# Minibinder variants against a PTS EIIA type-2 domain

An isoleucine in a loop sits at the heart of this site on a bacterial PTS EIIA type-2 domain-containing protein, with a methionine and several basic side chains nearby. A 68-residue minibinder faced it with its first and third helices.

Target sequence: MDDDILTIEEVARYLRVSERTVYDWAQKGEIPSGKIGTVWRFKKSDIERWVNERLSSNRPAGLIGSIQIQNIIAPNRVIFLNYAKKKDALVALAENLASAPQIKNKQDLVAEILRREDLMSTAIGRGIAIPHVRLSSVTDLVVSVGVSKCDIKDFQSLDDVPVRLLFMIAAAYNQHAYYLQTLSFFSARLKAAELRDSLLACSTPQEVYELLIKQDE

Starting binder: SDDEEFLRILGRRLMQFFKADTGVDDPAITRDAREALARLEESGSPRAFGDFEEALLRAYEAADRANQ

Co-folded model of the target and the binder:
């Protein structure tokens, strides 16, 4: 009783597609539909469910929209690190990140990265840390990547694996969603040991950058 | 599996990061994300992780409104 019945015209308007498209989908059984007499009719609740499933299933696992690596990392924002202490590695990587034009205050960035890490470790396991801050002195999200030549053991990772891969994120104050998208993108790619091992085996920062770009394709 | 356990650990970490990052601990803001995290704890699947991330994004958006 409470579920509206829609016509082809109404479904087309709702989905922002042509009436011919809706008709073709109905003929092929690709959209929830039925005939009453000789005309196609659609339950609104079925169409809403069908749309939600398709929009969700056409996304990557995770947030709407893909991260384009070249929008957030430049080749000069991939560096090798050779510090055994977390603080030294973080300072070096933050100074590299501050080379980005989006970072308007280098001292603020370095200080706030260290303060955020002190609140709660950003190590996520498997040798990965994602140091991050949101700052009003950042105009848009940028990333620097650190590949450590030695184990960094004082990150307090829950799996006790020393950190060797650092993805440092600075975002504008209101970019929580873009931060989460960025974190999720790298985390999904880095769960595979093969990629982590390949990154650690690179001889140059440019090779690291090229591997990260290839994964974006 | 190791991959499933990694997603469970990551989900717990991201929920902890939310509190550290936003300063918000309001149960109403985090309810959907916490429920999605419970489902992720059960399965460890990439789909459950994606659902958790979407719920967590909505919590960030709500936290931004609460903090304005």
């Amino acid at each position: 009783m409470d579920d509206d019945i829609l016509t082809i015209e109404e479904v087309a308007r709702y989905l922002r597609v042509s009436e011919r498209t809706v008709y073709d989908w109905a003929q092929k059984g690709e959209i929830p539909s039925g005939k009453i007499g000789t005309v196609w009719r659609f339950k609104k609740s079925d169409i809403e469910r069908w749309v939600n499933e398709r929009l969700s299933s056409n996304r990557p696992a995770g947030l709407i929209g893909s991260i384009q690596i070249q929008n957030i990392i430049a080749p000069n924002r991939v560096i090798f690190l050779n510090y055994a202490k977390k603080k030294d590695a973080l300072v070096a990587l933050a100074e590299n990140l501050a080379s980005a034009p989006q970072i308007k205050n280098k001292q603020d960035l370095v200080a706030e990265i260290l303060r955020r890490e002190d609140l709660m470790s950003t190590a996520i396991g498997r040798g990965i840390a994602i140091p991050h801050v949101r700052l009003s002195s950042v105009t848009d999200l940028v990333v620097s990547v650190g590949v450590s030549k030695c184990d960094i053991k004082d990150f307090q990772s829950l799996d006790d694996v020393p950190v060797r891969l650092l993805f440092m994120i600075a975002a504008a104050y209101n970019q929580h969603a873009y931060y989460l998208q960025t974190l999720s993108f790298f985390s999904a790619r880095l769960k595979a040991a093969e990629l982590r091992d390949s990154l650690l085996a690179c001889s140059t920062p440019q090779e690291v950058y090229e591997l990260l770009i290839k994964q974006d394709e | 599996s190791d991959d499933e356990e990694f997603l469970r650990i990551l989900g717990r970490r991201l929920m902890q990061f939310f509190k550290a990052d936003t300063g918000v601990d309001d149960p109403a803001i985090t309810r959907d994300a916490r429920e999605a995290l419970a489902r992720l704890e059960e399965s460890g699947s990439p789909r459950a992780f994606g659902d958790f991330e979407e719920a967590l994004l909505r919590a960030y958006e709500a936290a931004d409104r609460a903090n304005q």

All structures and effects on binding here were computational predictions, not measurements. Each round mutated the current lead, the best design up to that point, and was judged against it.

## 1. p.Gln16Arg and p.Phe17Gln

Under p.Gln16Arg and p.Phe17Gln, the predicted interface became far weaker. In binder helix 1, Gln16 had rested on target Met120, and Phe17 on Met120, Thr122, Ile124, Ile130 and His132. The variant could not be placed reliably, so neither mutation could be singled out. The starting design remained the current lead.

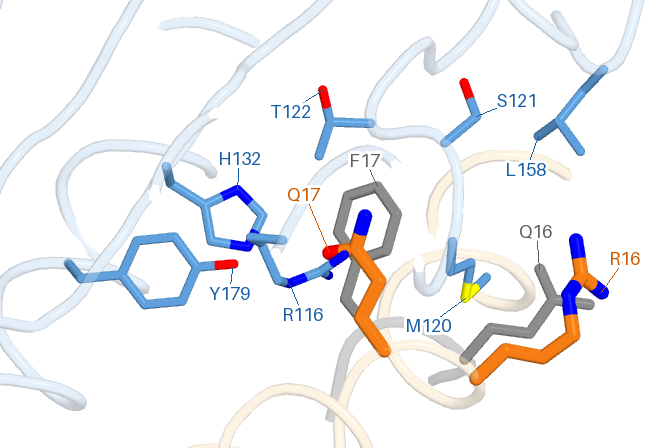
Close-up of p.Gln16Arg and p.Phe17Gln, with old side chains gray, new ones orange, and target residues including Met120 and His132 blue. Each close-up shows one of several predicted models, with close polar atoms joined by dashes; the text follows the consensus of the predictions, so the two can differ.

## 2. p.Phe17Asn

Given p.Phe17Asn, the binder was predicted to bind far better. Asn17 gave up most of the ring's contacts but kept target Met120, and hydrogen-bonded to target Arg116 and the Ser121 backbone. A short amide apparently suited these polar partners; the longer glutamine had not been tested alone. This variant became the current lead.

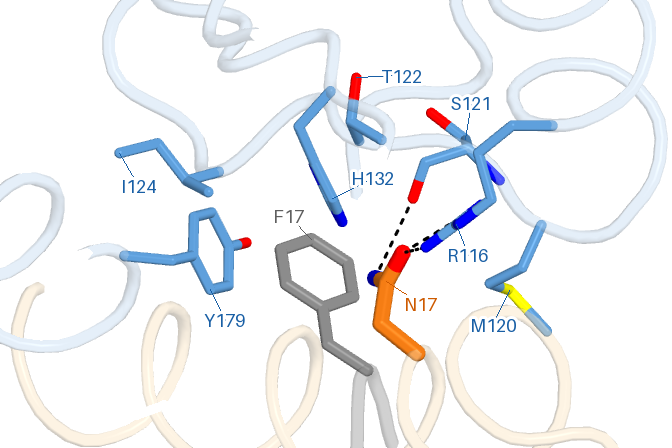
The p.Phe17Asn mutation beside target Arg116, Met120 and Ser121.

## 3. p.Leu10Phe

The p.Leu10Phe variant was computed to bind about as strongly as the current lead. In helix 1, the ring kept leucine's contact with target Ile124 and reached Ser187. Binder Ile9 gained target Asp159, while binder Leu14 lost target Leu183. These changes may have cancelled out, and the mutation was not kept.

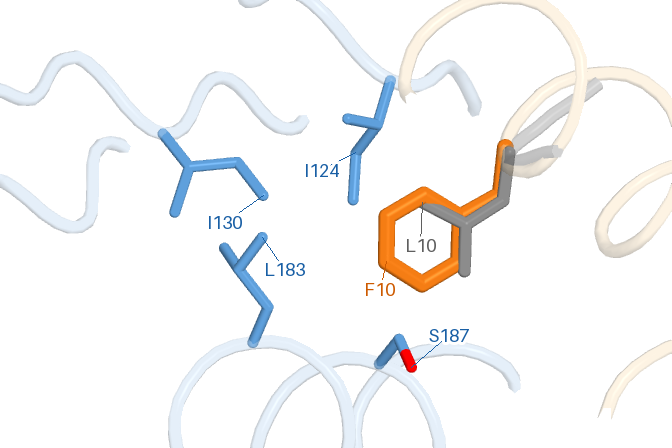
The p.Leu10Phe mutation among target Ile124, Ile130, Leu183 and Ser187.

## 4. p.Arg13Lys

Carrying p.Arg13Lys, the modelled complex appeared far less stable than the current lead. From helix 1, Arg13 had hydrogen-bonded to the target backbone at Ser121, Ala123 and Gln156 and lain against Leu158. Lysine kept only the Ser121 bond, and binder Asn17 lost its hold on target Met120 and Ser121. The amine probably could not bridge the loops as the broad guanidinium group had. Arginine stayed.

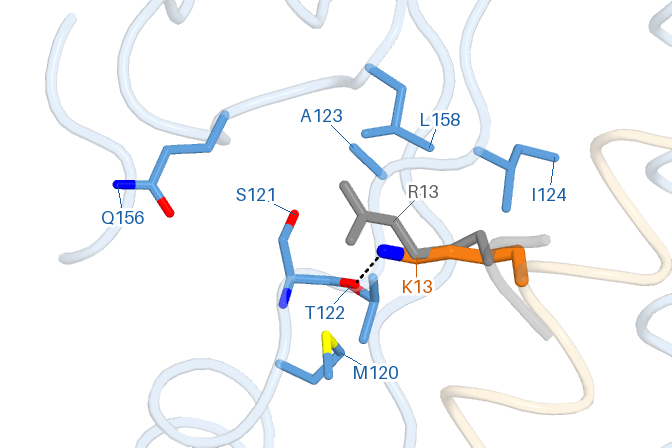
The p.Arg13Lys mutation with target Ser121, Ala123, Gln156 and Leu158.

## 5. p.Phe6Lys and p.Ile9Tyr

The variant with p.Phe6Lys and p.Ile9Tyr showed much poorer predicted binding. Early in helix 1, Phe6 had nestled against target Arg126, Ser187 and Lys191, whereas lysine only grazed Lys191. Binder position 9 traded target Leu158 for Lys191 and a hydrogen bond to the Ile124 backbone, and the binder shifted. A positive charge between basic residues was a plausible cost, though the mutations were not separated. Both were dropped.

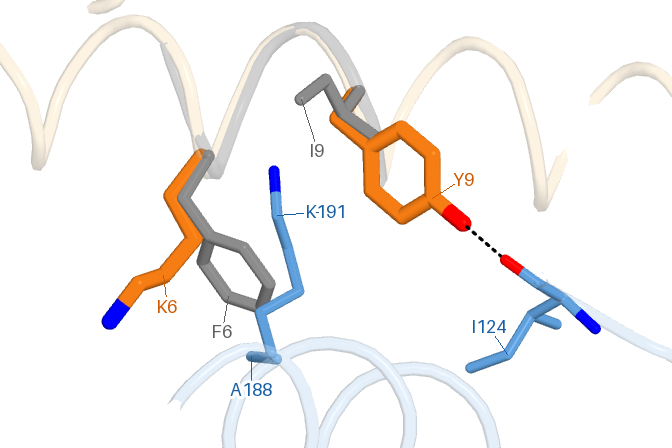
The p.Phe6Lys and p.Ile9Tyr mutations near target Ile124 and Lys191, with the old binder laid onto the new pose.

## 6. p.Phe6Ile and p.Arg13Val

With p.Phe6Ile and p.Arg13Val, the computed interface weakened greatly. Binder Ile6 still met target Arg126 and Lys191 but lost Ser187, and Val13 found no lasting partner. The binder moved, and its Asn17 lost the bond to target Ser121. Either smaller side chain could have been responsible, and neither was retained.

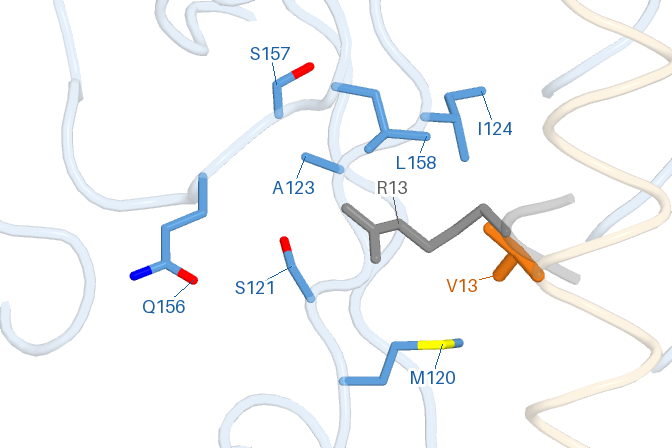
The p.Arg13Val mutation with target Ser121, Ala123 and Gln156.

## 7. p.Glu54Val and p.Tyr60Gln

Given p.Glu54Val and p.Tyr60Gln, the binder was expected to bind much as before. In helix 3, Glu54 had touched target Gly62, while valine only brushed Leu63. Binder Gln60 kept tyrosine's contact with target His176 but lost Leu180. These positions seemed tolerant, and the current lead was unchanged.

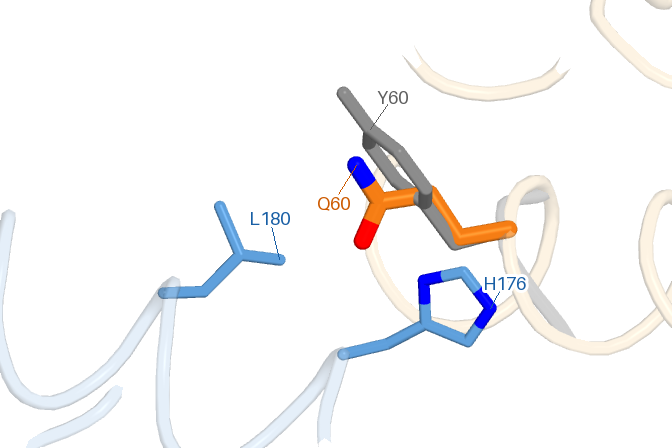
The p.Tyr60Gln mutation by target His176 and Leu180, with the old binder overlaid on the new pose.

## 8. p.Asp21His

The p.Asp21His variant was predicted to bind far less strongly than the current lead. Late in helix 1, Asp21 had formed a salt bridge with target Arg116 and a hydrogen bond with His132. No dependable arrangement emerged for the variant, but a bulky, mostly neutral ring would presumably be a poor substitute for a carboxylate at this basic patch. Aspartate stayed.

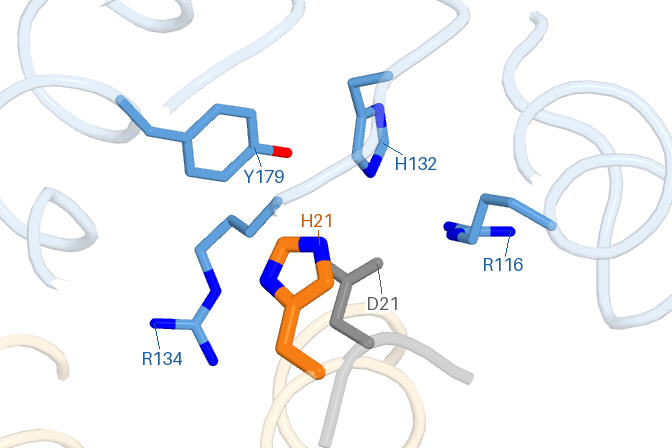
The p.Asp21His mutation among target Arg116, His132, Arg134 and Tyr179.

## 9. p.Arg13Tyr

With p.Arg13Tyr, the modelled complex looked much less stable than the current lead. Tyrosine lay against target Met120, Thr122 and Ile124 but made none of arginine's backbone hydrogen bonds. The binder shifted, its Ala20 left target Arg116 and Leu119, and its Asn17 bonded to target His132 in place of Ser121. The ring's packing apparently did not repay this disturbance, and it was discarded.

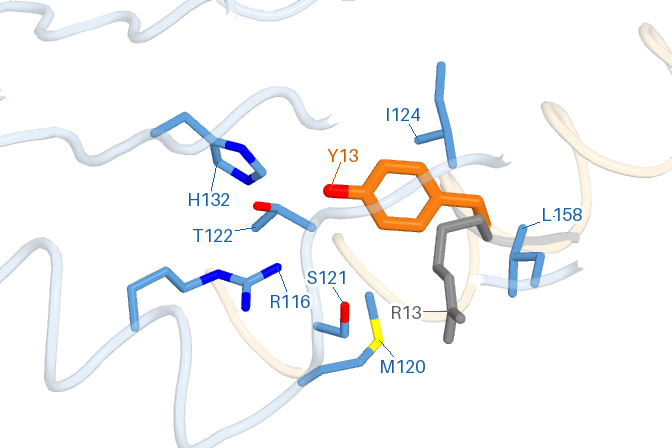
The p.Arg13Tyr mutation near target Met120, Thr122 and Ile124, with the old binder superposed on the new pose.

## 10. p.Arg13Val and p.Gln16Val

The variant with p.Arg13Val and p.Gln16Val showed far poorer computed binding. Binder Val16 still touched target Met120, but Val13 reached only Ile124. As the binder moved, its Asn17 lost target Met120 and Ser121, and its Asp21 lost the bond to target His132. The resemblance to round 6 suggested a cost from Val13 without isolating it. Both mutations were dropped.

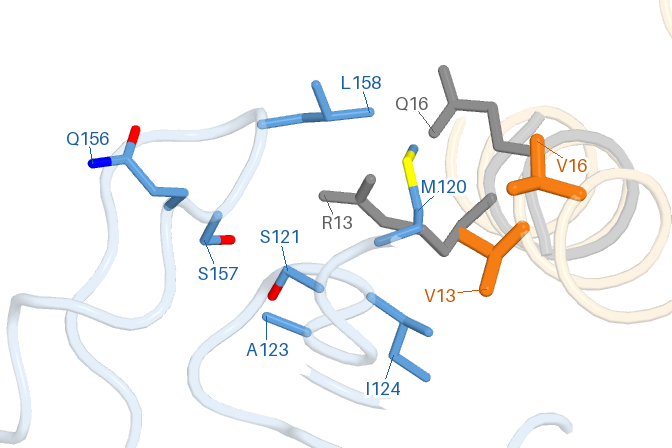
The p.Arg13Val and p.Gln16Val mutations with target Met120, Ser121 and Ile124.

## 11. p.Leu10Phe and p.Asp64Asn

Under p.Leu10Phe and p.Asp64Asn, the predicted interface became neither appreciably stronger nor weaker. Binder Phe10 again added target Ser187 while binder Leu14 lost Leu183. In helix 3, Asn64 touched target His176 but lacked aspartate's hydrogen bond to it and salt bridge with Arg134. Those polar links seemed dispensable in this combination. Neither mutation was carried forward.

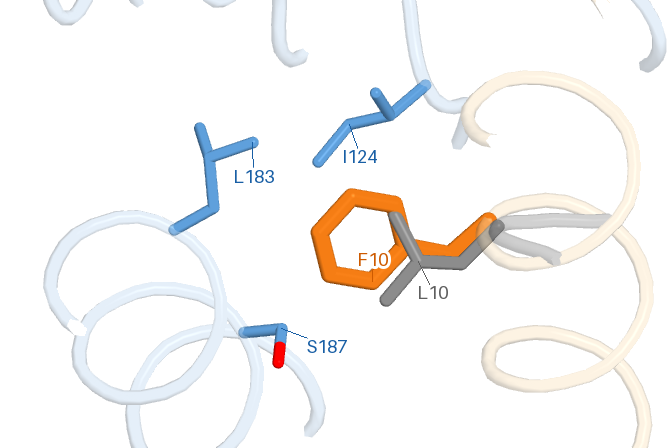
The p.Leu10Phe mutation beside target Ile124, Leu183 and Ser187.

## 12. p.Phe6Asp

Given p.Phe6Asp, the binder was expected to bind far worse. Aspartate formed a salt bridge with target Arg126 and still touched Lys191, but the binder slid, and its Asp2, Asp3 and Ile9 lost contacts with target Arg126, Lys191 and Leu158, respectively. Together with rounds 5 and 6, this suggested that a broad nonpolar ring mattered more here than charge. Phenylalanine stayed.

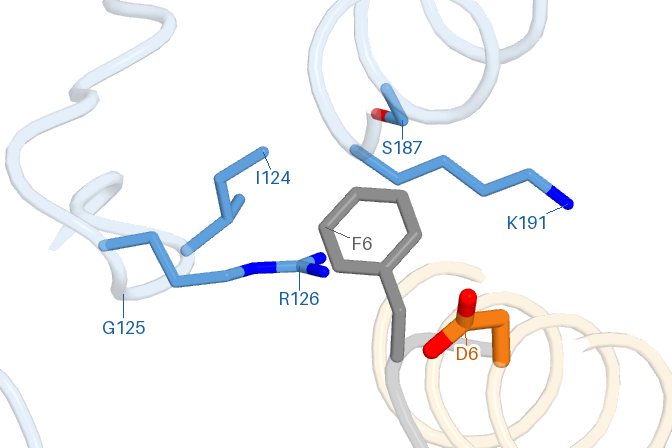
The p.Phe6Asp mutation with target Arg126, Ser187 and Lys191.

## 13. p.Asp3Glu and p.Leu10Phe

The variant with p.Asp3Glu and p.Leu10Phe was computed to bind more strongly than the current lead. Near the start of helix 1, Glu3 touched target Lys191 as aspartate had, while binder Phe10 added target Leu183 and Ser187 to Ile124. Binder Phe6 gained target Ile128 and Leu190, and binder Asp2 exchanged a backbone hydrogen bond to target Arg126 for a salt bridge with Arg196.

Since Phe10 alone had been neutral, Glu3 probably contributed, by itself or with the ring, although its own contact did not explain how. The pair joined the current lead.

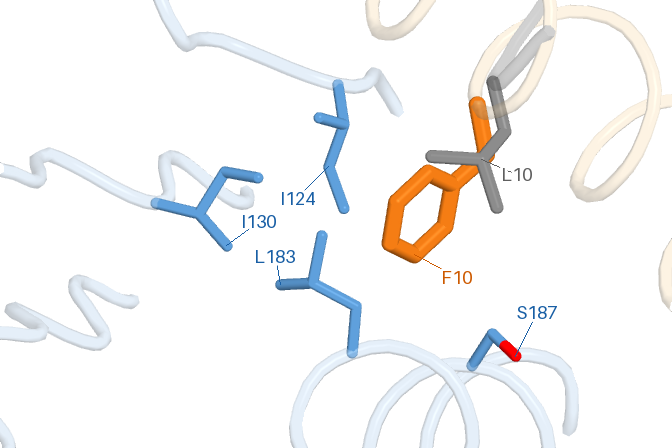
The p.Leu10Phe mutation with target Ile124, Ile130, Leu183 and Ser187.

## 14. p.Ile9Met and p.Glu53Leu

Carrying p.Ile9Met and p.Glu53Leu, the modelled complex appeared more stable than the current lead. Where binder Ile9 had met only target Leu158, the longer, flexible methionine also reached Gly125, Arg126 and Asp159. In helix 3, Leu53 stayed against target Ser184 without glutamate's hydrogen bond, and binder Phe6 lost target Ser187. Wider packing or the removal of an interfacial charge could have explained the gain. Both mutations were kept.

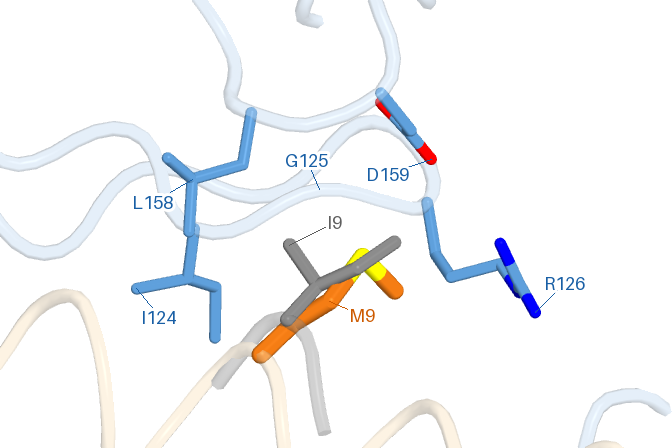
The p.Ile9Met mutation near target Gly125, Arg126, Leu158 and Asp159.

## 15. p.Arg13Ala and p.Ala20Val

The variant with p.Arg13Ala and p.Ala20Val showed essentially unchanged predicted binding. Binder Ala13 lost arginine's hydrogen bonds and touched only target Ile124, while Val20, further along helix 1, added target Met120 to Arg116 and Leu119. Binder Asn17 left target Met120 and Ser121 and met His132.

Arginine was therefore not indispensable in this setting. Val20 or the mutations kept in rounds 13 and 14 may have compensated, or alanine may have fitted more easily than larger replacements. The pair was not adopted.

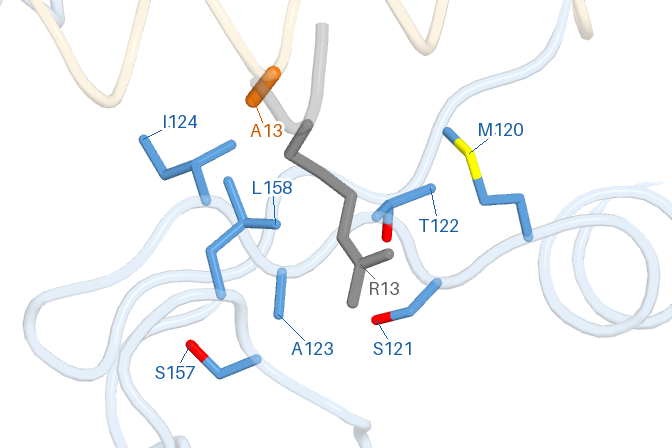
The p.Arg13Ala mutation with target Ser121, Ala123, Ile124 and Leu158.

## The best design

The round 14 variant ranked highest, with far better predicted binding than the start and a confidently modelled interface. It carried p.Asp3Glu, p.Ile9Met, p.Leu10Phe, p.Phe17Asn and p.Glu53Leu.

Final binder: SDEEEFLRMFGRRLMQNFKADTGVDDPAITRDAREALARLEESGSPRAFGDFLEALLRAYEAADRANQ

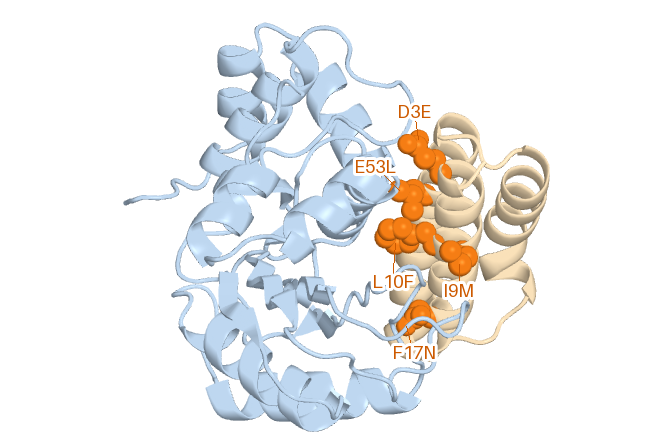
The whole final complex, with the target pale blue, the binder pale orange and side chains that differ from the start as orange spheres.

## What this target wants

The predictions favored an interface carried by binder helix 1. They preferred phenylalanine at position 6, between target Arg126 and Lys191; asparagine at 17, bonding to target Arg116 and the Ser121 backbone; and aspartate at 21, facing target Arg116 and His132. At 13 they favored arginine bridging the target's loops, although alanine was tolerated alongside Val20.

Further predicted gains came in pairs: binder Glu3 with Phe10, whose ring lay on target Ile124 and Leu183, and binder Met9 with Leu53. Helix 3 appeared more forgiving, accepting the substitutions tried at 54, 60 and 64.

The predictions argued against aspartate at binder position 6, lysine or tyrosine at 13, and histidine at 21. Lys6 with Tyr9, Val13 with either Ile6 or Val16, and Arg16 with Gln17 were also disfavored, but only tested as pairs. Every variant that shifted the binder's pose was predicted to bind far worse, whatever new contacts it made.